Designing a minibinder against a limonene-1,2-epoxide hydrolase domain-containing protein

The target is a limonene-1,2-epoxide hydrolase domain-containing protein from Nocardiaceae.

Target sequence: MVSPSNDKEQFVLDFFKGMGPDLESFKKTYRESLAEDVEWESVGFDHHPNLEDSLKYLDTLAEQTGMAYCDINVINIGSAGDLVFTERVDTMYRSDGSKIMDFRVAGVLEVRDGKIHRYTDYLDSLGTATQLQSLAQEMGHGAVGA

Starting minibinder sequence: SEEIREQAFDLLRNLLNLASVMYQHAVETGNEENVERLRAQLEAYIEIAKRIGYEYTEKQREVFEEMARVAAERARRR

The two are predicted to dock like this:
Amino acid sequence: MVSPSNDKEQFVLDFFKGMGPDLESFKKTYRESLAEDVEWESVGFDHHPNLEDSLKYLDTLAEQTGMAYCDINVINIGSAGDLVFTERVDTMYRSDGSKIMDFRVAGVLEVRDGKIHRYTDYLDSLGTATQLQSLAQEMGHGAVGA
Amino acid sequence: SEEIREQAFDLLRNLLNLASVMYQHAVETGNEENVERLRAQLEAYIEIAKRIGYEYTEKQREVFEEMARVAAERARRR
């Protein structure tokens, strides 16, 4: 269990605990924690320049992938001024509790005035692609080895 | 085996769905840099899908049709 060193780190931990247990609660946590002009980004993938667009994206993500909630496992947390740095494993789940995917993430959140103003995630896209390629290779070896 | 095939199909399905959501978002918001980046990522996943015999969902096919339309539009502007 990671222990926060200050109120900003605690705020971020609480935010991550609020990504469920269902989509409406997830969205409520976003409404309560994100600034109206928040910059929410997954670097190299998507960027949402305000709260309204961020909430629309949660709806779209749920519709297209079946996501209902996330379990955010914070491995390490630290801060400098307004910036909170996190190392995490984020797991997306469907409403029936089945797992969609794990993500190894490094994230930076800017916390000031009681709100998150910037929420930037760096995802391990190479590790994910490597996992897929390894599975594909094992399928080829199994087929050839027969 | 069957377990490895199922794992590969599940992972690929999820990756295609996520990249598709992001691609459609990039198109919708006019982010041309991300459209190109996500198109390349989707094409890489499509190559793996072909190798392992993955069958696309209807939603995934819709995104691929959109990719073709966007590419045609960009070719006309060049």

Every structure and binding outcome described here is computed, and none is measured.

Would a design with A8Y in the binder's first helix and Y45I in its second bind the target more weakly than the starting design, or more strongly? More weakly, the prediction says. Neither design settles into a reliable pose, so contacts offer no explanation, and the two changes cannot be judged separately. The starting design remains the parent, the best so far and the one on which changes are made.

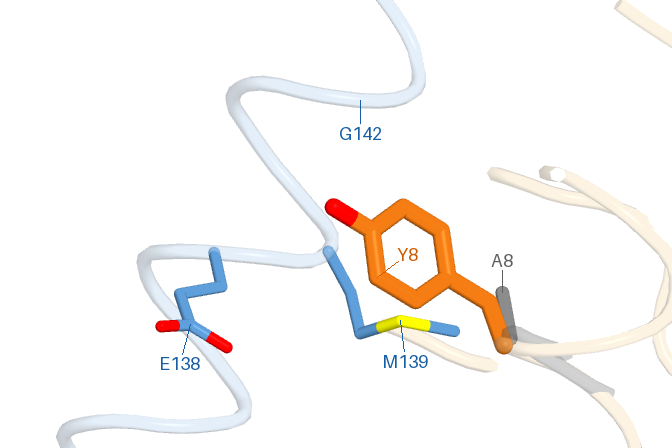
A8Y near target E138, M139 and G142, with the old binder laid onto the new pose and, as in all close-ups, the old side chain gray, the new one orange and target residues blue. Dashes in these pictures mark polar contacts in a single prediction; the text counts only contacts that most of the models share.

What does M22F, in the first helix, do to the binder's affinity? It lowers the predicted affinity. A rigid aromatic ring replaces a flexible hydrophobic chain, but the pose is still uncertain and the reason is unclear.

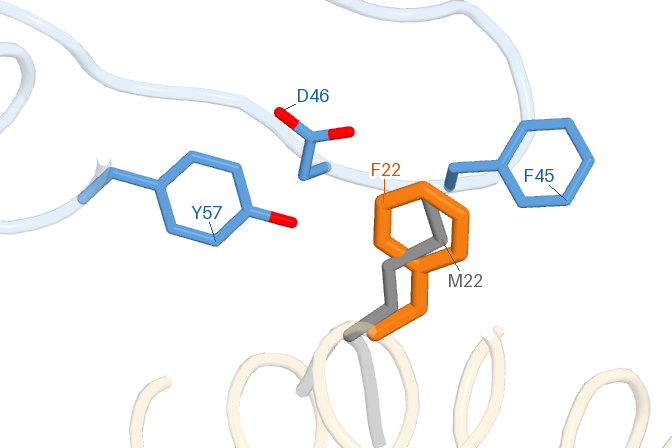
M22F with target F45, D46 and Y57.

Is the binder improved by M22S and T29Y, both in the first helix? It appears so, by a large predicted margin, and a defined interface emerges. Binder S22 lies against target F45 and hydrogen-bonds to D46, while binder Y29 packs against target P49 and D53 and hydrogen-bonds to D53. A small hydroxyl side chain plausibly suits the acidic D46, and tyrosine reaches farther than threonine. Neither change can take the credit alone, and both go into the new parent.

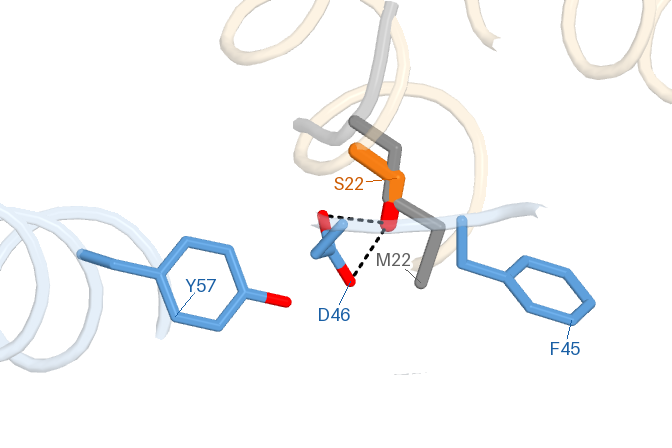
M22S with target F45, D46 and Y57.

Does Y29F improve binding, or is it a liability? Neither; it is predicted to be about neutral. Phenylalanine still touches target D53 but lacks tyrosine's hydrogen bond to it and the contact with P49. The hydroxyl therefore seems to contribute little. The parent keeps Y29.

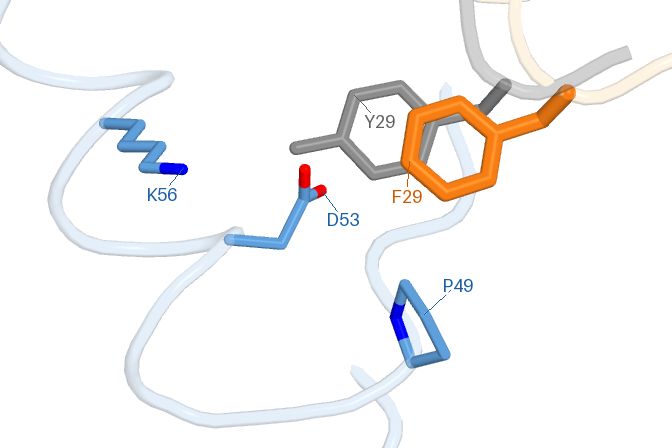
Y29F with target P49, D53 and K56.

Would the L18R design bind more weakly than the parent, or more strongly? Much more weakly, by prediction. L18, in the binder's first helix, nestles among target T65, M92, M101 and F103, and with arginine the binder no longer docks reliably. Burying a charge in this mostly nonpolar patch is probably too costly.

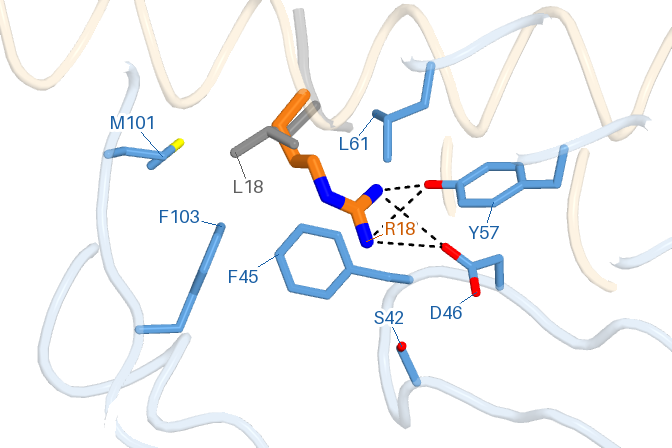
L18R with target S42, F45, D46, Y57, L61, M101 and F103.

What does L18A do to affinity? It lowers the computed affinity. Alanine only grazes target T65 and M101 and does not reach M92 or F103, so it probably leaves the patch underfilled. Elsewhere, binder H25 gains packing against target D46, and binder Y29 loses its packing against D53.

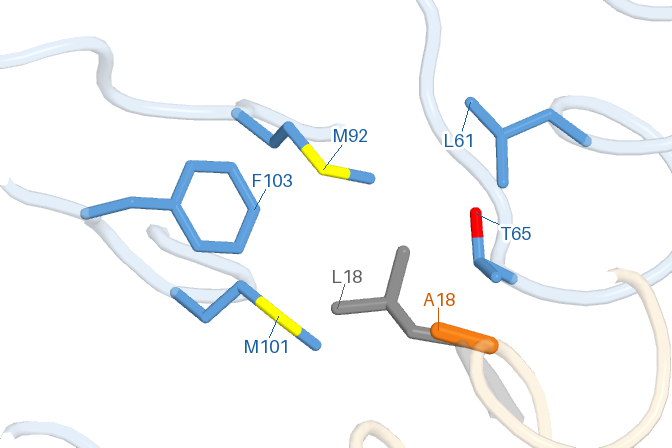
L18A with target L61, T65, M92, M101 and F103.

Is the binder improved by I52M, in the second helix? It appears not; predicted binding worsens sharply. Both side chains touch target A136 and M139, so the local contacts do not explain the drop. Farther away, binder Q24 gains a hydrogen bond to target Q64, while binder S22, Y29 and N34 lose packing against target F45, P49 and G44, respectively. The longer methionine may shift how the whole binder sits.

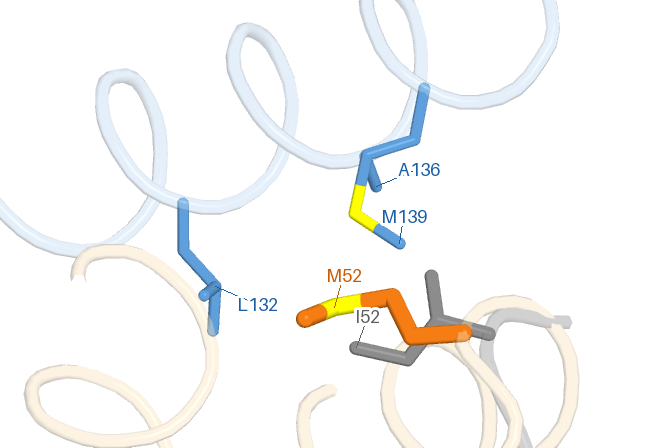
I52M with target L132, A136 and M139.

Does L12Y help binding, or is it a liability? It is a serious liability in the prediction. L12, in the binder's first helix, rests against target L132, and tyrosine leaves the design without a dependable pose. A large ring with a polar tip may not fit where the two leucines meet.

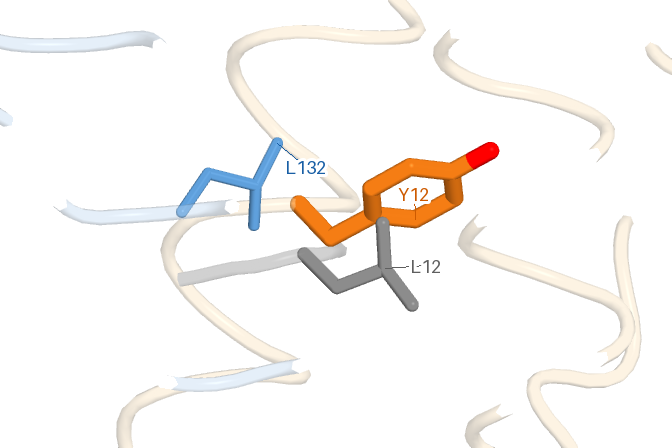
L12Y with target L132.

Would N34K, in the second helix, make binding weaker or stronger? Weaker, most likely, going by the model. Asparagine lies against the target's loop residue G44, whereas lysine touches F45. Binder Q24 gains a hydrogen bond to target Q64, but binder R37, L38 and K59 lose packing against target G44, F45 and Q64, respectively. The longer, charged chain may displace its neighbors.

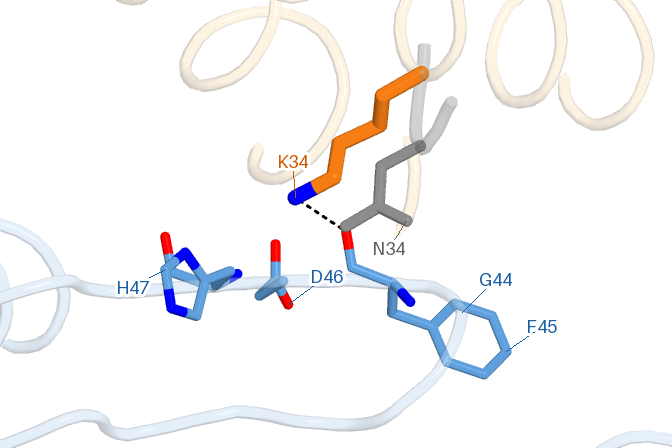
N34K with target G44, F45, D46 and H47.

What does I48Y, also in the second helix, do to affinity? It greatly lowers the predicted affinity. Isoleucine packs against target L132 and Q133, while tyrosine keeps L132 and trades Q133 for A136. That exchange hardly accounts for so large a loss, though the ring may be too bulky to sit well against this target helix.

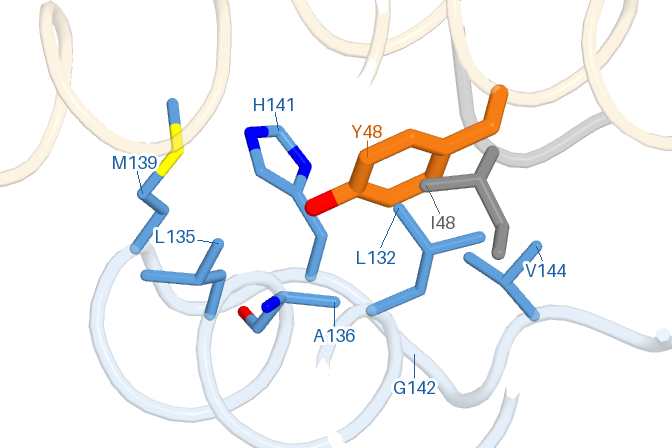
I48Y with target L132, L135, A136, M139, H141, G142 and V144.

Is the binder improved by N14I in the first helix together with Q41F in the second? It appears not; modelled binding is far worse, and the pose becomes uncertain. In the parent, N14 hydrogen-bonds to target R94 and to the backbone of I100, and also packs against I100. Isoleucine's side chain can make neither bond. Binder Q41 only brushes target F45 and S125, which makes N14I the likelier culprit, but this design cannot separate the two.

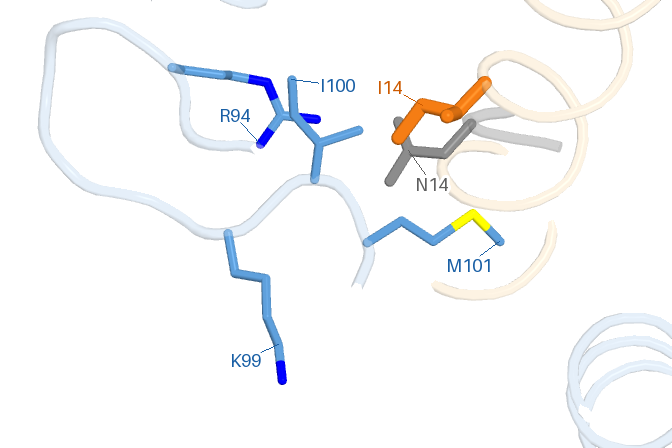
N14I with target R94, K99, I100 and M101.

Does N14A on its own improve binding, or is it a liability? It is predicted to be a major liability, again with no reliable pose. Alanine removes the amide that bonds to target R94 and the I100 backbone. An amide can both donate and accept hydrogen bonds, and the results with alanine and isoleucine are both consistent with those bonds anchoring the binder.

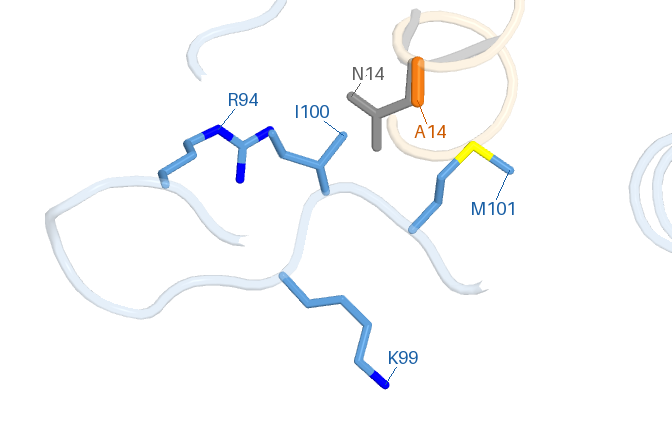
N14A with target R94, K99, I100 and M101.

Would the L18F design bind more weakly than the parent, or more strongly? More weakly, the model suggests. Phenylalanine keeps target M92, M101 and F103 and exchanges T65 for L61. The contacts look comparable, so the cause may be shape, with a flat ring fitting less comfortably than a branched chain.

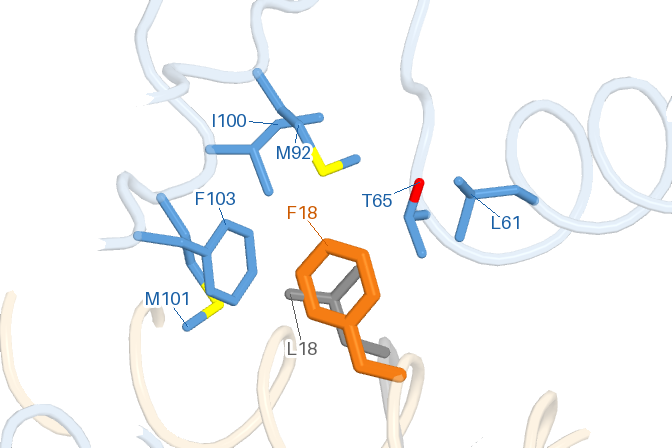
L18F with target L61, T65, M92, I100, M101 and F103.

What does Q41E do to affinity? It raises the predicted affinity. Glutamine skims target F45 and S125, and glutamate skims only F45, so direct contact does not explain the gain. Binder R37 gains a hydrogen bond to the backbone of target G44, while binder I4 and Y29 lose packing against target E138 and P49. One helical turn from R37, the new negative charge may help hold that arginine in place. This design becomes the parent.

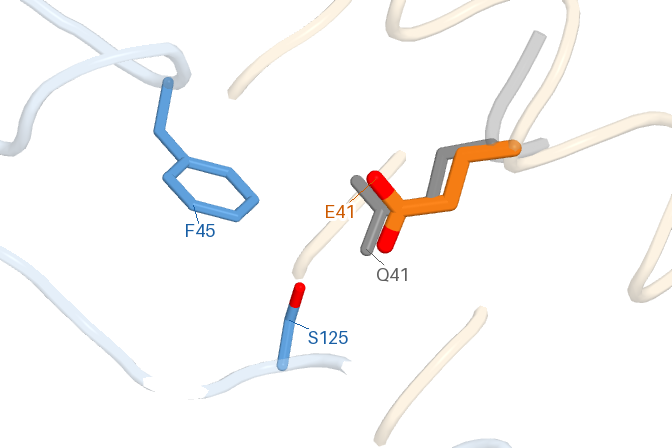
Q41E with target F45 and S125.

Is the binder improved by R5M and F9L, early in the first helix? It appears not; computed binding worsens. Methionine packs against target M139 as arginine did, and leucine loses the faint touch that F9 had on M139. Binder I4 regains target E138, but binder L18 loses F103. That loss in the hydrophobic patch may matter, though it cannot be assigned to either change.

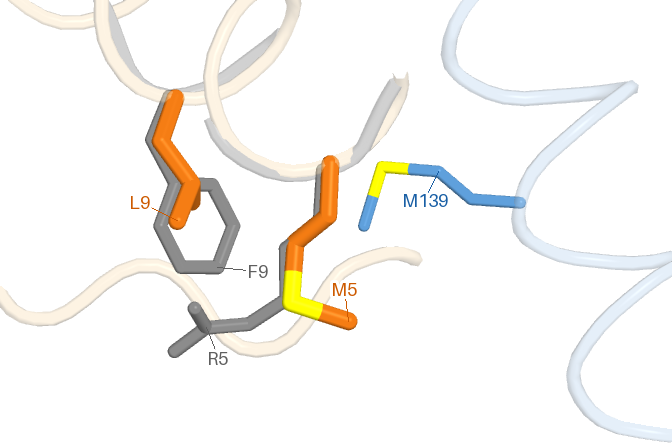
R5M and F9L with target M139.

Does A8L improve binding, or is it a liability? It is a severe liability by prediction. Alanine touches target L135, while leucine reaches L132, A136 and M139 as well. Binder I4 moves from target L135 to E138 and M139, binder I52 loses A136, and binder Y29 regains P49. The added bulk probably wedges the helices apart, a reminder that touching more of the target need not mean fitting it better.

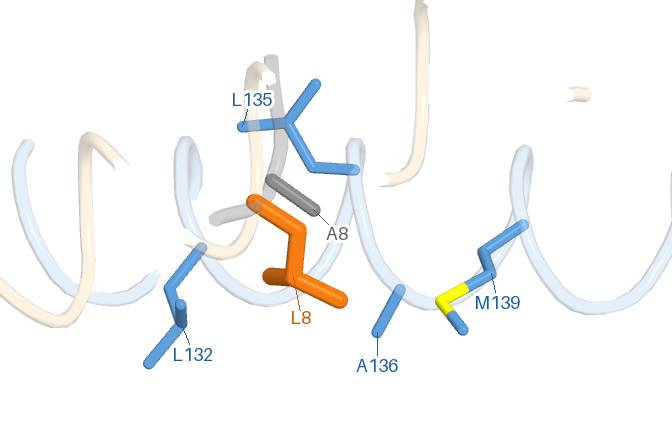
A8L with target L132, L135, A136 and M139.

Would the L18I design bind more weakly than the parent, or more strongly? Probably neither; the predictions are roughly equal. Isoleucine keeps target M101 but loses T65, M92 and F103, while binder L11 picks up target T128. Taken with arginine, alanine and phenylalanine, this suggests that a medium-sized aliphatic side chain matters more here than its exact contacts. The parent keeps L18.

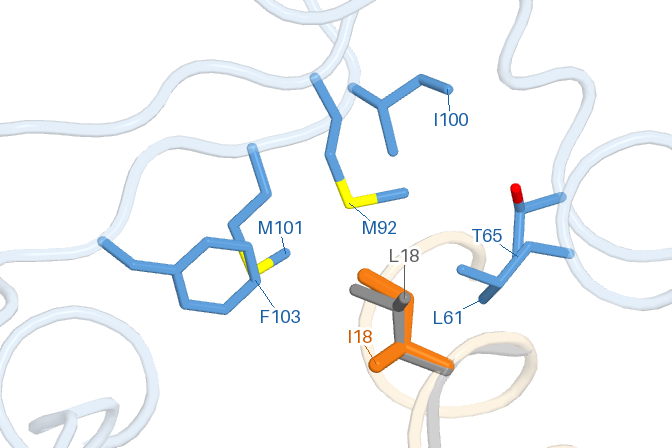
L18I with target L61, T65, M92, I100, M101 and F103.

What do L11N in the first helix and E41Q in the second do to affinity? They lower it steeply in the prediction, and the pose is no longer reliable. Binder L11 packs against target M101, Q131 and L132, whereas E41 only skims F45. Since E41Q simply restores the previous parent's glutamine, and that parent docked well, the loss of the pose points to L11N. A polar amide is probably a poor substitute for leucine between a methionine and another leucine.

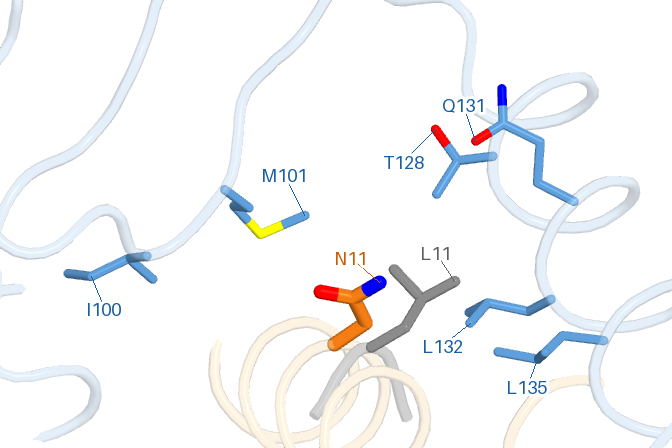
L11N with target I100, M101, T128, Q131, L132 and L135.

Is the binder improved by H25F, in the first helix? It appears so; predicted binding strengthens. Histidine packs against target D46, H48 and Y57 and hydrogen-bonds to the backbone of H47. Phenylalanine gives up D46 and that bond, keeps H48 and Y57, and adds K56 and T60. Binder I4 and V21 gain packing against target E138 and L61, and binder Y29 moves its hydrogen bond from target D53 to H48. A nonpolar ring seems to suit the neighboring aromatic residues and the hydrocarbon stem of K56. The change is kept.

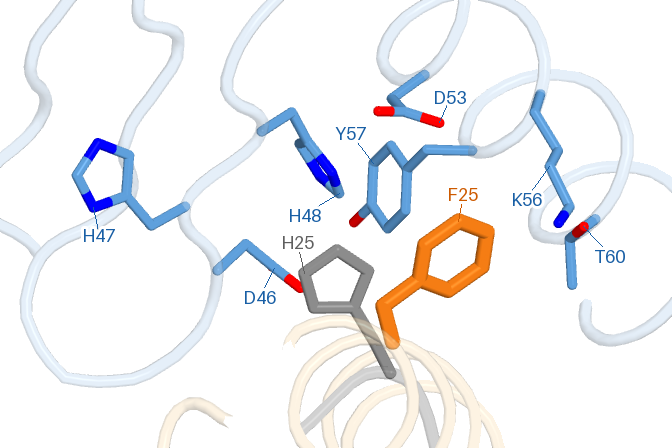
H25F with target D46, H47, H48, D53, K56, Y57 and T60.

The best design overall carries M22S, H25F, T29Y and Q41E. It has a confidently modelled interface and is predicted to bind far better than the starting design.

Final sequence: SEEIREQAFDLLRNLLNLASVSYQFAVEYGNEENVERLRAELEAYIEIAKRIGYEYTEKQREVFEEMARVAAERARRR

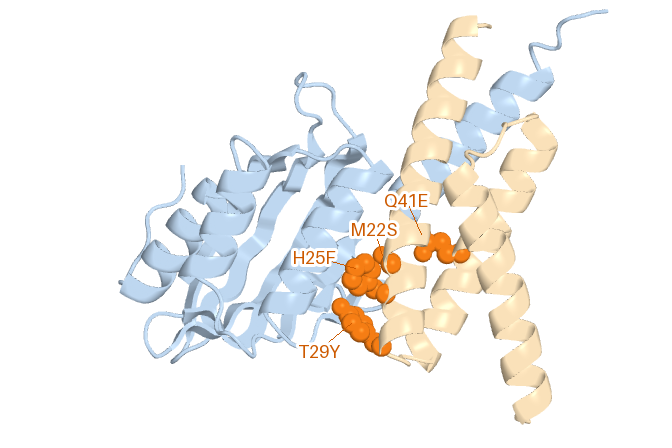
The whole final complex, with the target pale blue, the binder pale orange and the side chains that differ from the start as orange spheres.

The predictions favor a binder whose first helix carries most of the interface, with closely fitted nonpolar side chains along its early turns. That means a small alanine at binder position 8 against target L135, leucines at 11 and 12 against L132, and leucine or isoleucine at 18 by M101. On the second helix, they favor isoleucine at 48 against target L132 and at 52 against A136 and M139. Binder L15 also packs against target M101, T128 and L132, though it is never varied.

Around this core, the predictions favor asparagine at binder position 14 to bond with target R94 and the I100 backbone, phenylalanine at 25 against H48 and Y57, and tyrosine or phenylalanine at 29 near D53. Serine at 22, bonded to target D46, belongs to the favored design, although its benefit is seen only together with T29Y. Glutamate is preferred to glutamine at 41, perhaps indirectly.

The changes to avoid, on these predictions, are bulkier or longer side chains at binder positions 8, 12, 48 and 52, a polar residue at 11, loss of the amide at 14, lysine at 34, and a charged, very small or aromatic residue at 18.